Engineer: The antibody Fv covers a surface of strands and loops, rich in basic and aromatic side chains, on a phage integrase SAM-like domain-containing protein from Bacteroidota.

Target: MGKVKLRKKPISKGRMTLYLDIYPPVPNLNKKKFIRFHYLRLYIYQSPKLKVEKTHNRETLNLAKNICAKRQLEIQNRSV

Starting Fv: VH: EVQLVESGGGLVQPGGSLRLSCAASGFSFSLYEIHWVRQAPGKGLEWVASIGADDGLTYYADSVKGRFTISADTSKNTAYLQMNSLRAEDTAVYYCARGNHDPGKDSAYYFDYWGQGTLVTVSS VL: DIQMTQSPSSLSASVGDRVTITCRASQSFDSDVAWYQQKPGKAPKLLIYSDSKLHSGVPSRFSGSRSGTDFTLTISSLQPEDFATYYCQQNFGTGVTFGQGTKVEIK

The two are predicted to dock like this:
Amino acid sequence: MGKVKLRKKPISKGRMTLYLDIYPPVPNLNKKKFIRFHYLRLYIYQSPKLKVEKTHNRETLNLAKNICAKRQLEIQNRSV
Amino acid sequence: EVQLVESGGGLVQPGGSLRLSCAASGFSFSLYEIHWVRQAPGKGLEWVASIGADDGLTYYADSVKGRFTISADTSKNTAYLQMNSLRAEDTAVYYCARGNHDPGKDSAYYFDYWGQGTLVTVSS
Amino acid sequence: DIQMTQSPSSLSASVGDRVTITCRASQSFDSDVAWYQQKPGKAPKLLIYSDSKLHSGVPSRFSGSRSGTDFTLTISSLQPEDFATYYCQQNFGTGVTFGQGTKVEIK
């Protein structure tokens, strides 16, 4: 059964990009491509110092966790 | 600077055990995958095992499943490869490497930094 | 599993030559390929990732491309430090597969 993990990767300007790591990779429609990494286009501060930055990170991570859970359910439904 | 340093190689008899270490520095260990890749004398490269940085999720080549165990200690920035039931065909230089992937790409990854390797010889 | 077959297995060339190494996949796939250089007694070094992107510090004489199932590493003007063995790498599906290597020797 496939698993979906929310992960983060450092990028420039003190930020981290959020992505899903899907393992084992899932085939797309034409099955010539397997998808392992799905970048969410969501970003957080690596070292938040201000309250606004801490609030941003919390809200963005909550959204990303919801997206991750939705993707996990989608993979489980397709494998049935 | 990113560095990976392998240690623990040596001479061992068939059926024996050996534990390799990969000490990492210059990057946040918990954000990356660590991989073991081996190269038998005069041969090409063969992927062996991988460990996911923050959740300890492991993957193994079929040739080593059930015999080798990869692990990590994030407090020491170190990955380990426990090798049991060693065979002559396990004789190789063992490299550890850091895995990376291109943002926006959904399937491929690559090994951007490698250690110097440690030699494991399995011989009577 | 996708097998990667490199050609040639070895070649001899002179400093200044244009060198082309091909890695052929056993079946069509849309994932990317990486290329590594390895000198005797040394660890491999990443040259190219994502088919054609140069890794940091890699000279611009190295380039990568793909056409269908053929992936190509090109050295536009061979230098003395380029004599080495070159490997391609893919990870379609769940595993990692390297080509068998191409040794580039001085003529």
């Amino acid at each position: 059964m496939g698993k979906v993990k929310l992960r983060k990767k450092p990028i420039s300007k003190g930020r981290m990009t959020l992505y899903l790591d899907i393992y084992p990779p899932v085939p797309n429609l034409n099955k010539k491509k397997f998808i392992r990494f799905h970048y969410l286009r969501l970003y957080i501060y690596q070292s938040p110092k201000l309250k606004v930055e801490k609030t941003h990170n919390r809200e963005t991570l909550n959204l990303a966790k919801n997206i991750c859970a939705k993707r996990q359910l989608e993979i489980q439904n397709r494998s049935v | 600077e990113v560095q990976l340093v392998e240690s623990g190689g040596g001479l061992v008899q068939p059926g024996g055990s050996l534990r390799l270490s990969c000490a990492a520095s210059g990057f946040s260990f918990s954000l990356y995958e660590i991989h073991w890749v081996r190269q038998a004398p005069g041969k090409g490269l063969e992927w062996v095992a991988s460990i996911g940085a923050d959740d300890g999720l492991t993957y193994y080549a079929d040739s080593v499943k059930g015999r080798f165990t990869i692990s990590a200690d994030t407090s020491k920035n170190t990955a380990y490869l426990q090798m049991n039931s060693l065979r002559a065909e396990d004789t190789a230089v063992y490299y550890c490497a850091r895995g990376n992937h291109d943002p926006g790409k959904d399937s491929a990854y690559y090994f951007d930094y490698w250690g110097q390797g440690t030699l494991v010889t399995v011989s009577s | 599993d996708i097998q990667m077959t490199q050609s040639p297995s070895s070649l001899s060339a002179s400093v200044g030559d244009r060198v082309t190494i091909t890695c052929r996949a056993s079946q069509s796939f849309d994932s990317d390929v990486a290329w590594y250089q390895q000198k005797p007694g040394k660890a491999p070094k990443l040259l190219i990732y994502s088919d054609s992107k140069l890794h940091s510090g890699v000279p611009s004489r190295f380039s990568g491309s793909r056409s269908g199932t053929d992936f190509t590493l090109t050295i536009s003007s061979l230098q003395p430090e380029d004599f080495a063995t070159y490997y391609c790498q893919q990870n379609f599906g769940t595993g990692v597969t390297f080509g068998q290597g191409t040794k580039v020797e001085i003529k």

Numbering is sequential along each chain. How are changes judged?

Analyst: Each trial is compared with the incumbent, the best design so far. All effects come from comparing modelled interfaces, so structures and outcomes alike are computed, not measured.

Engineer: What does heavy-chain L31F + light-chain D30T do?

Analyst: Predicted binding is essentially unchanged, so the starting design stays. Phenylalanine lies against target Lys8, Pro10 and Met16, just as leucine does. Threonine keeps the backbone hydrogen bond to target Lys32, trading packing there for a backbone bond to target Phe34.

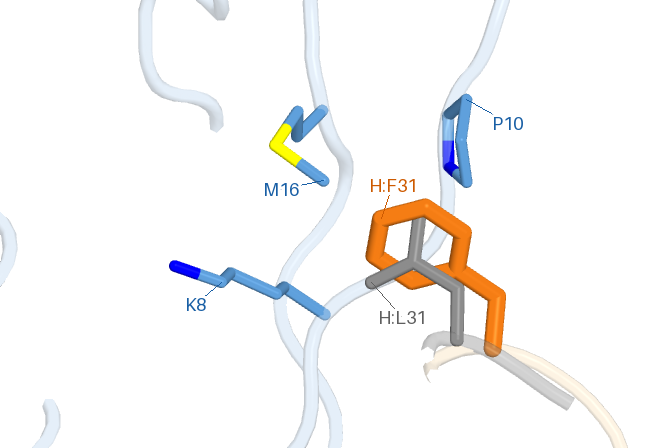
Heavy-chain L31F beside target Lys8, Pro10 and Met16, with the old side chain gray, the new one orange and target residues blue. Dashes in these pictures mark polar contacts in a single prediction; some don't hold up in repeat predictions, and the text doesn't count them.

Engineer: And light-chain S28H + F29L?

Analyst: The predicted effect is about neutral, and neither is kept. Histidine, like serine, only grazes target Lys32. Leucine settles against target Pro27, Leu29, Lys32 and Phe34, but backbone hydrogen bonds to target Lys9 and Tyr23 disappear elsewhere, perhaps cancelling the gain.

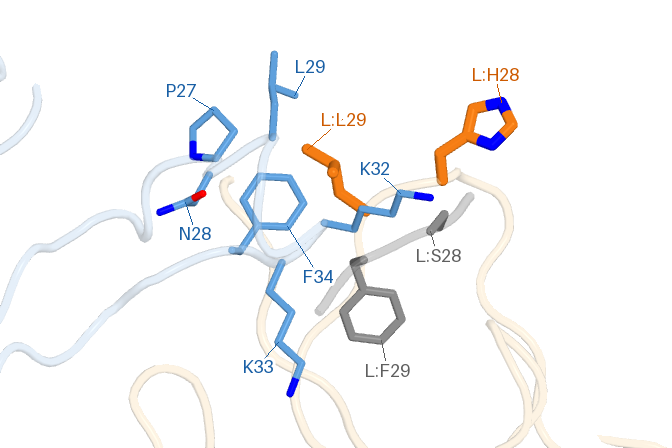
Light-chain S28H + F29L near target Pro27, Leu29, Lys32 and Phe34, with the old binder overlaid on the new pose.

Engineer: What about heavy-chain E33D + H101Y + A108W?

Analyst: Predicted binding is reduced, and the antibody has no reliable placement. In the incumbent, heavy-chain Glu33 forms a salt bridge with target Arg36, His101 nestles among target Tyr19, Phe37 and Tyr39, and Ala108 skims target Phe37. Larger rings may crowd that aromatic patch, though no single change can be blamed.

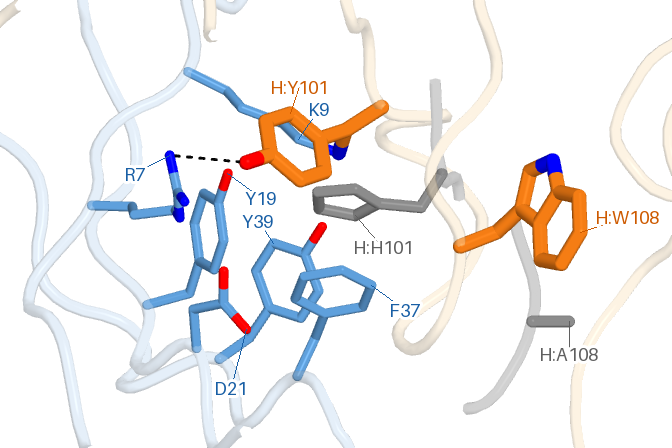
Heavy-chain H101Y + A108W near target Tyr19, Phe37 and Tyr39.

Engineer: How does heavy-chain D106W + S107W fare?

Analyst: It is predicted to bind more weakly, with an uncertain pose. In CDR-H3, Asp106 makes a salt bridge to target Lys33 and backbone bonds to target Arg36 and Phe37, while its neighbour Ser107 makes only glancing contact. Adjacent tryptophans may not fit where the backbones run so close.

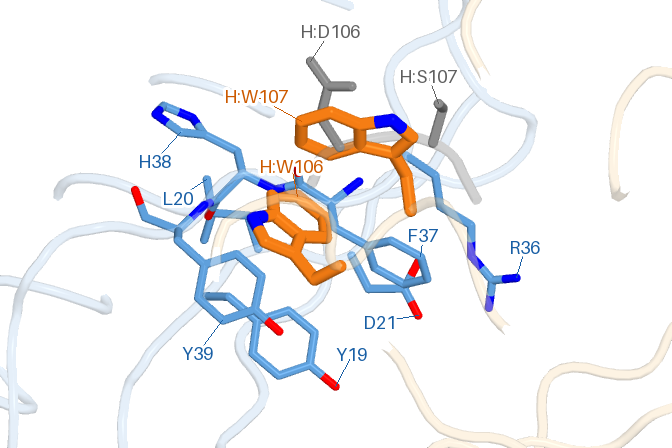
Heavy-chain D106W + S107W overlaid on the earlier pose, near target Arg36, Phe37 and His38.

Engineer: And heavy-chain G52W + light-chain S31N?

Analyst: Predicted binding is greatly improved, making this the incumbent. Neither original residue has a steady target contact. Now the CDR-H2 tryptophan rests against target Arg7, a good partner for an aromatic ring, and the CDR-L1 asparagine meets target Phe34 and hydrogen-bonds to its backbone. The like-charge pairing of heavy-chain Glu33 with target Asp21 also disappears. Either change, or both, could be responsible.

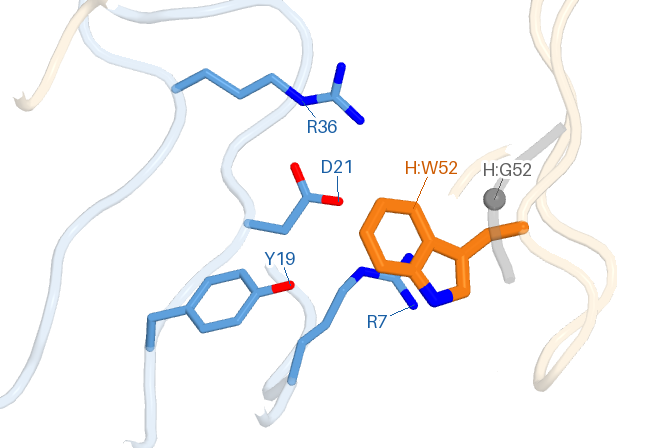
Heavy-chain G52W beside target Arg7, Tyr19, Asp21 and Arg36.

Engineer: What follows from heavy-chain D54Y + Y59E + light-chain D30W?

Analyst: The predicted effect is strongly negative. Tyrosine loses aspartate's faint touch on target Arg7, glutamate still meets target Tyr23, and tryptophan keeps the backbone bond to target Lys32. Elsewhere, light-chain Asn31 loses its packing against target Phe34, and heavy-chain Glu33 again approaches target Asp21. These indirect shifts may contribute.

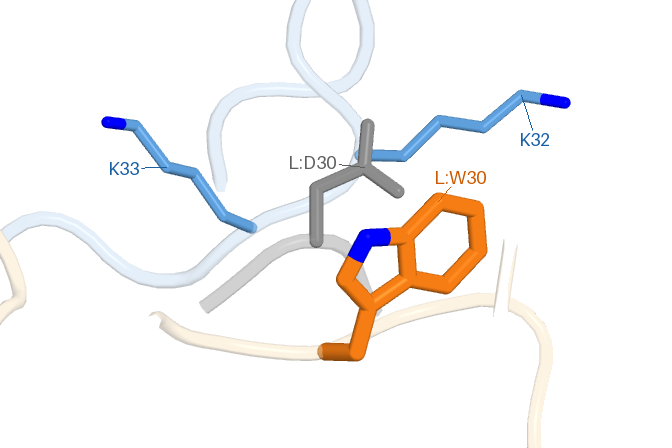
Light-chain D30W beside target Lys32 and Lys33.

Engineer: What about heavy-chain L31Y + E33L + P103E?

Analyst: This variant is predicted to bind more tightly and becomes the incumbent. Tyrosine extends leucine's contact with target Pro10 and Met16 to Lys8 and Lys9. E33L gives up the salt bridge to target Arg36, while heavy-chain Trp52 gains contact with target Asp21 and Phe37. Where proline touches target Lys9 and Tyr39, glutamate keeps Tyr39 and adds a salt bridge to Arg41 and a hydrogen bond to Tyr43. That network plausibly helps, but the trial does not isolate it.

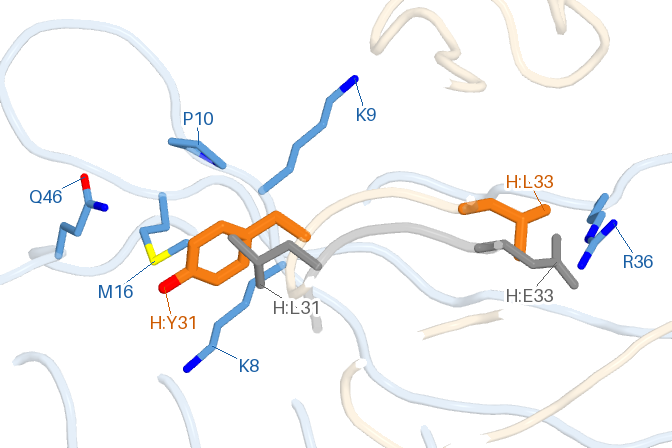
Heavy-chain L31Y + E33L near target Lys8, Lys9, Pro10, Met16 and Arg36.

Engineer: And heavy-chain D54T + light-chain D30G?

Analyst: Predicted binding is sharply reduced, leaving no dependable pose. In the incumbent, heavy-chain Asp54 pairs with target Arg7, and light-chain Asp30 makes backbone bonds with target Lys32 and Lys33. Threonine cannot supply the charge, and glycine may loosen CDR-L1.

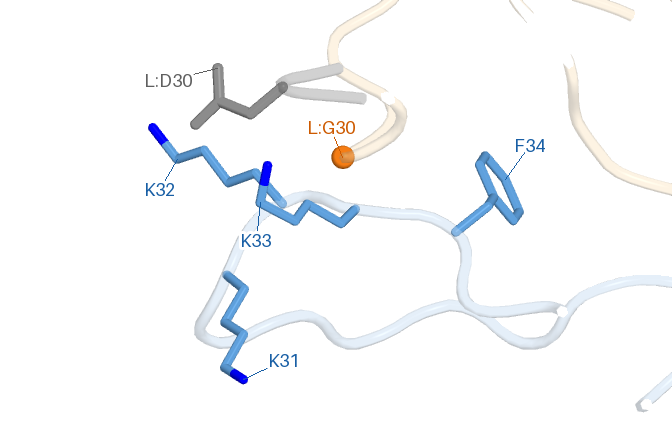
Light-chain D30G overlaid on the earlier pose, near target Lys32, Lys33 and Phe34.

Engineer: What does heavy-chain E103I + light-chain G93D do?

Analyst: The predicted effect is negative. Isoleucine contacts target Lys9 and Tyr39, much as proline does, but forfeits the links to target Arg41 and Tyr43. Aspartate gains firmer contact with target Phe34 than glycine has. This supports a role for heavy-chain Glu103, although the light-chain change could also cost something.

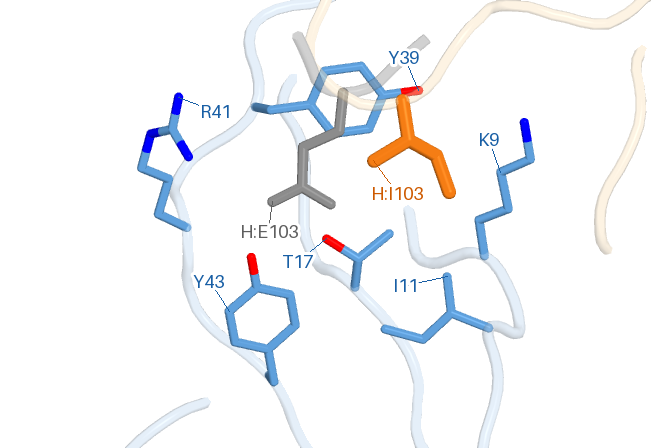
Heavy-chain E103I beside target Lys9, Tyr39, Arg41 and Tyr43.

Engineer: How about heavy-chain D102L + light-chain F29R?

Analyst: That pair is predicted to bind more weakly. Leucine, like aspartate, hardly reaches target Tyr39. Arginine keeps phenylalanine's contact with target Phe34 but loses target Lys32, and light-chain Asn31 loses its packing on that Phe34. A positive charge may be unwelcome beside this lysine-rich stretch.

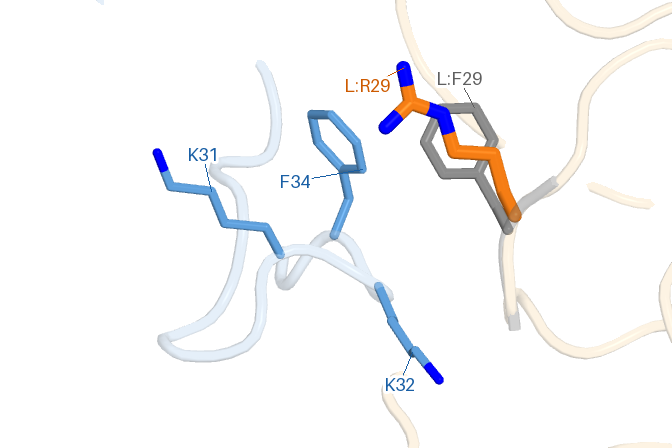
Light-chain F29R beside target Lys31, Lys32 and Phe34.

Engineer: And heavy-chain Y31E + D106L?

Analyst: Predicted binding is greatly reduced, and the pose is too uncertain to read contacts. The changes remove the ring covering target Pro10 and Met16 and the acid beside target Ile35. A charge may suit the first site poorly, or a hydrocarbon the second.

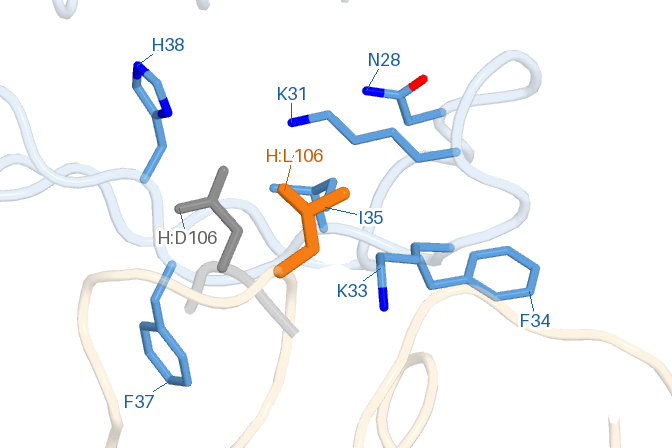
Heavy-chain D106L overlaid on the earlier pose, near target Lys33, Ile35 and His38.

Engineer: What happens with heavy-chain D55A + light-chain D32W?

Analyst: It is predicted to bind far more weakly, with no trustworthy placement. Both changes remove salt bridges: heavy-chain Asp55 pairs with target Lys5 and Arg7, and light-chain Asp32 with target Lys33. Lost charge complementarity is a likely cause, though tryptophan's bulk may matter too.

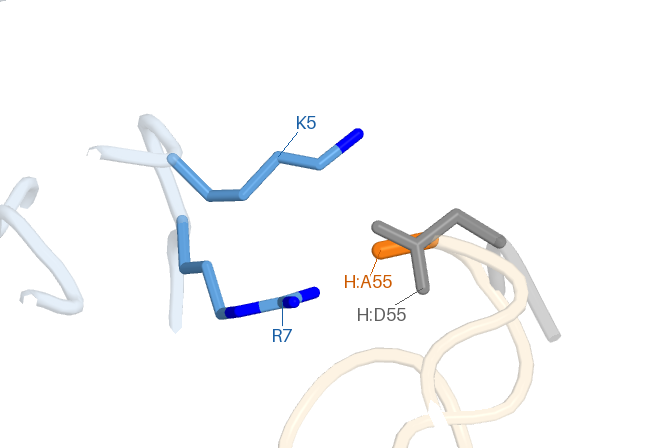
Heavy-chain D55A overlaid on the earlier pose, near target Lys5 and Arg7.

Engineer: And heavy-chain H101P + light-chain F29I?

Analyst: The predicted effect is large and negative. Proline retains backbone bonds to target Lys9 and Tyr39 but loses histidine's packing against both and its side-chain bond to that tyrosine. Isoleucine keeps target Phe34 but drops Lys32. Heavy-chain Glu103 also loses its bond to target Tyr43, suggesting a disturbance along CDR-H3.

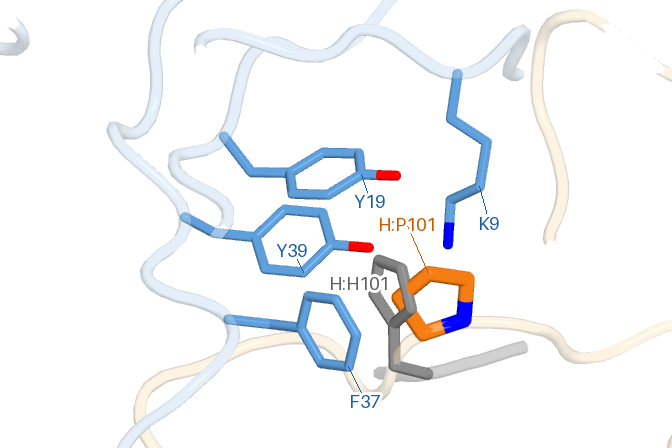
Heavy-chain H101P among target Lys9, Tyr19, Phe37 and Tyr39.

Engineer: What about heavy-chain Y31L + L57P?

Analyst: Predicted binding is roughly unchanged, so the incumbent stays. Leucine keeps target Lys8 and Pro10 but loses Lys9 and Met16. Proline gives up target Lys5, and heavy-chain Asp54 loses its salt bridge. The contacts do not explain this tolerance, but heavy-chain Tyr31 appears dispensable.

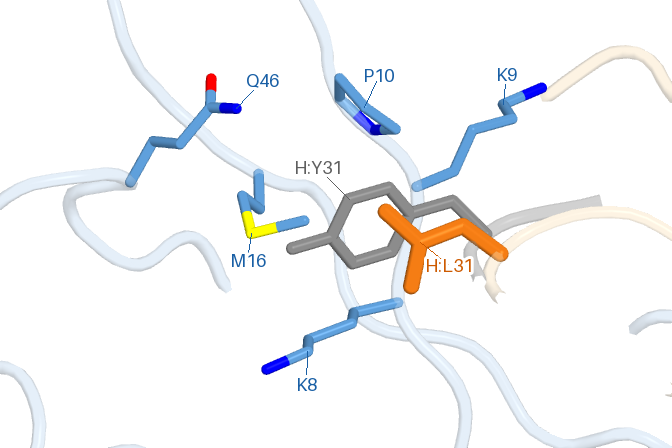
Heavy-chain Y31L beside target Lys8, Lys9, Pro10 and Met16.

Engineer: And heavy-chain D106E + light-chain D30T?

Analyst: Predicted binding is improved, and both are kept. The longer glutamate retains contact with target Ile35 and adds a hydrogen bond to target His38. Threonine preserves the backbone bond to target Lys32 but releases Lys33, while light-chain Phe92 gains contact with target Phe34. Since D30T also appears in a neutral pair, glutamate seems the likelier contributor, though neither is tested alone.

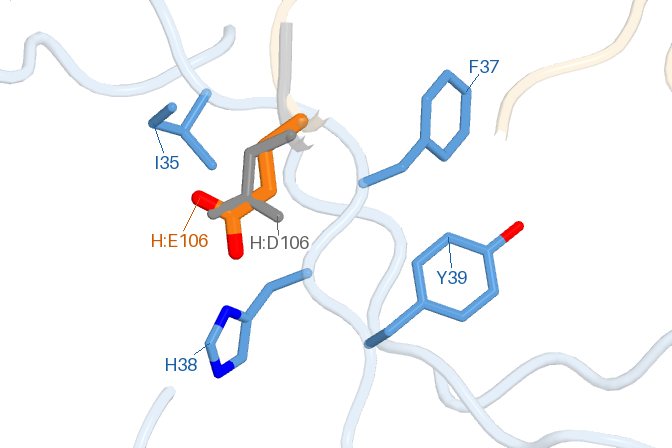
Heavy-chain D106E beside target Ile35, Phe37, His38 and Tyr39.

Engineer: Which design is best overall?

Analyst: This last one, carrying heavy-chain L31Y + E33L + G52W + P103E + D106E and light-chain D30T + S31N. It is predicted to bind far more tightly than the start, with a confidently modelled interface.

Final Fv: VH: EVQLVESGGGLVQPGGSLRLSCAASGFSFSYYLIHWVRQAPGKGLEWVASIWADDGLTYYADSVKGRFTISADTSKNTAYLQMNSLRAEDTAVYYCARGNHDEGKESAYYFDYWGQGTLVTVSS VL: DIQMTQSPSSLSASVGDRVTITCRASQSFTNDVAWYQQKPGKAPKLLIYSDSKLHSGVPSRFSGSRSGTDFTLTISSLQPEDFATYYCQQNFGTGVTFGQGTKVEIK

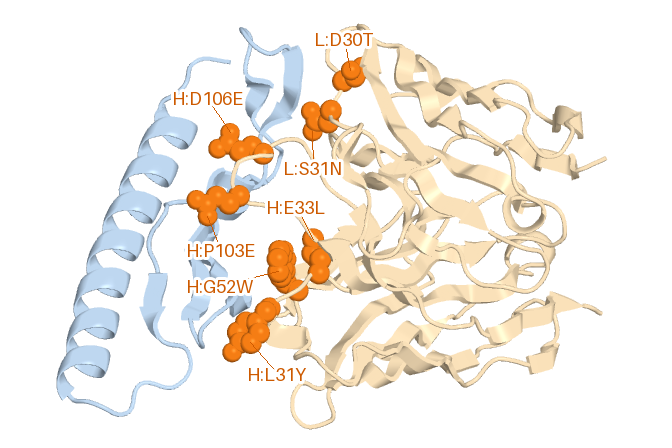
The whole final complex, with the target pale blue, the binder pale orange and side chains that differ from the start as orange spheres.

Engineer: What does this target want from a binder?

Analyst: The predictions favor acids facing its basic residues: heavy-chain Asp54 and Asp55 at target Arg7, the latter also reaching Lys5, heavy-chain Glu103 at target Arg41, and light-chain Asp32 at target Lys33. Glutamate at heavy-chain 106 adds reach to target His38.

They also favor rings and hydrogen bonds across the strands: heavy-chain Trp52 against target Arg7, Asp21 and Phe37, heavy-chain His101 among target Tyr19, Phe37 and Tyr39, and light-chain Phe29 and Asn31 around target Phe34. Heavy-chain 31 accepts leucine or an aromatic, and light-chain 30 aspartate or threonine.

Because changes come in groups, these assignments are inferences. The predictions argue against stripping those acids, crowding CDR-H3 with tryptophans, replacing its histidine, or placing arginine beside the target's run of lysines.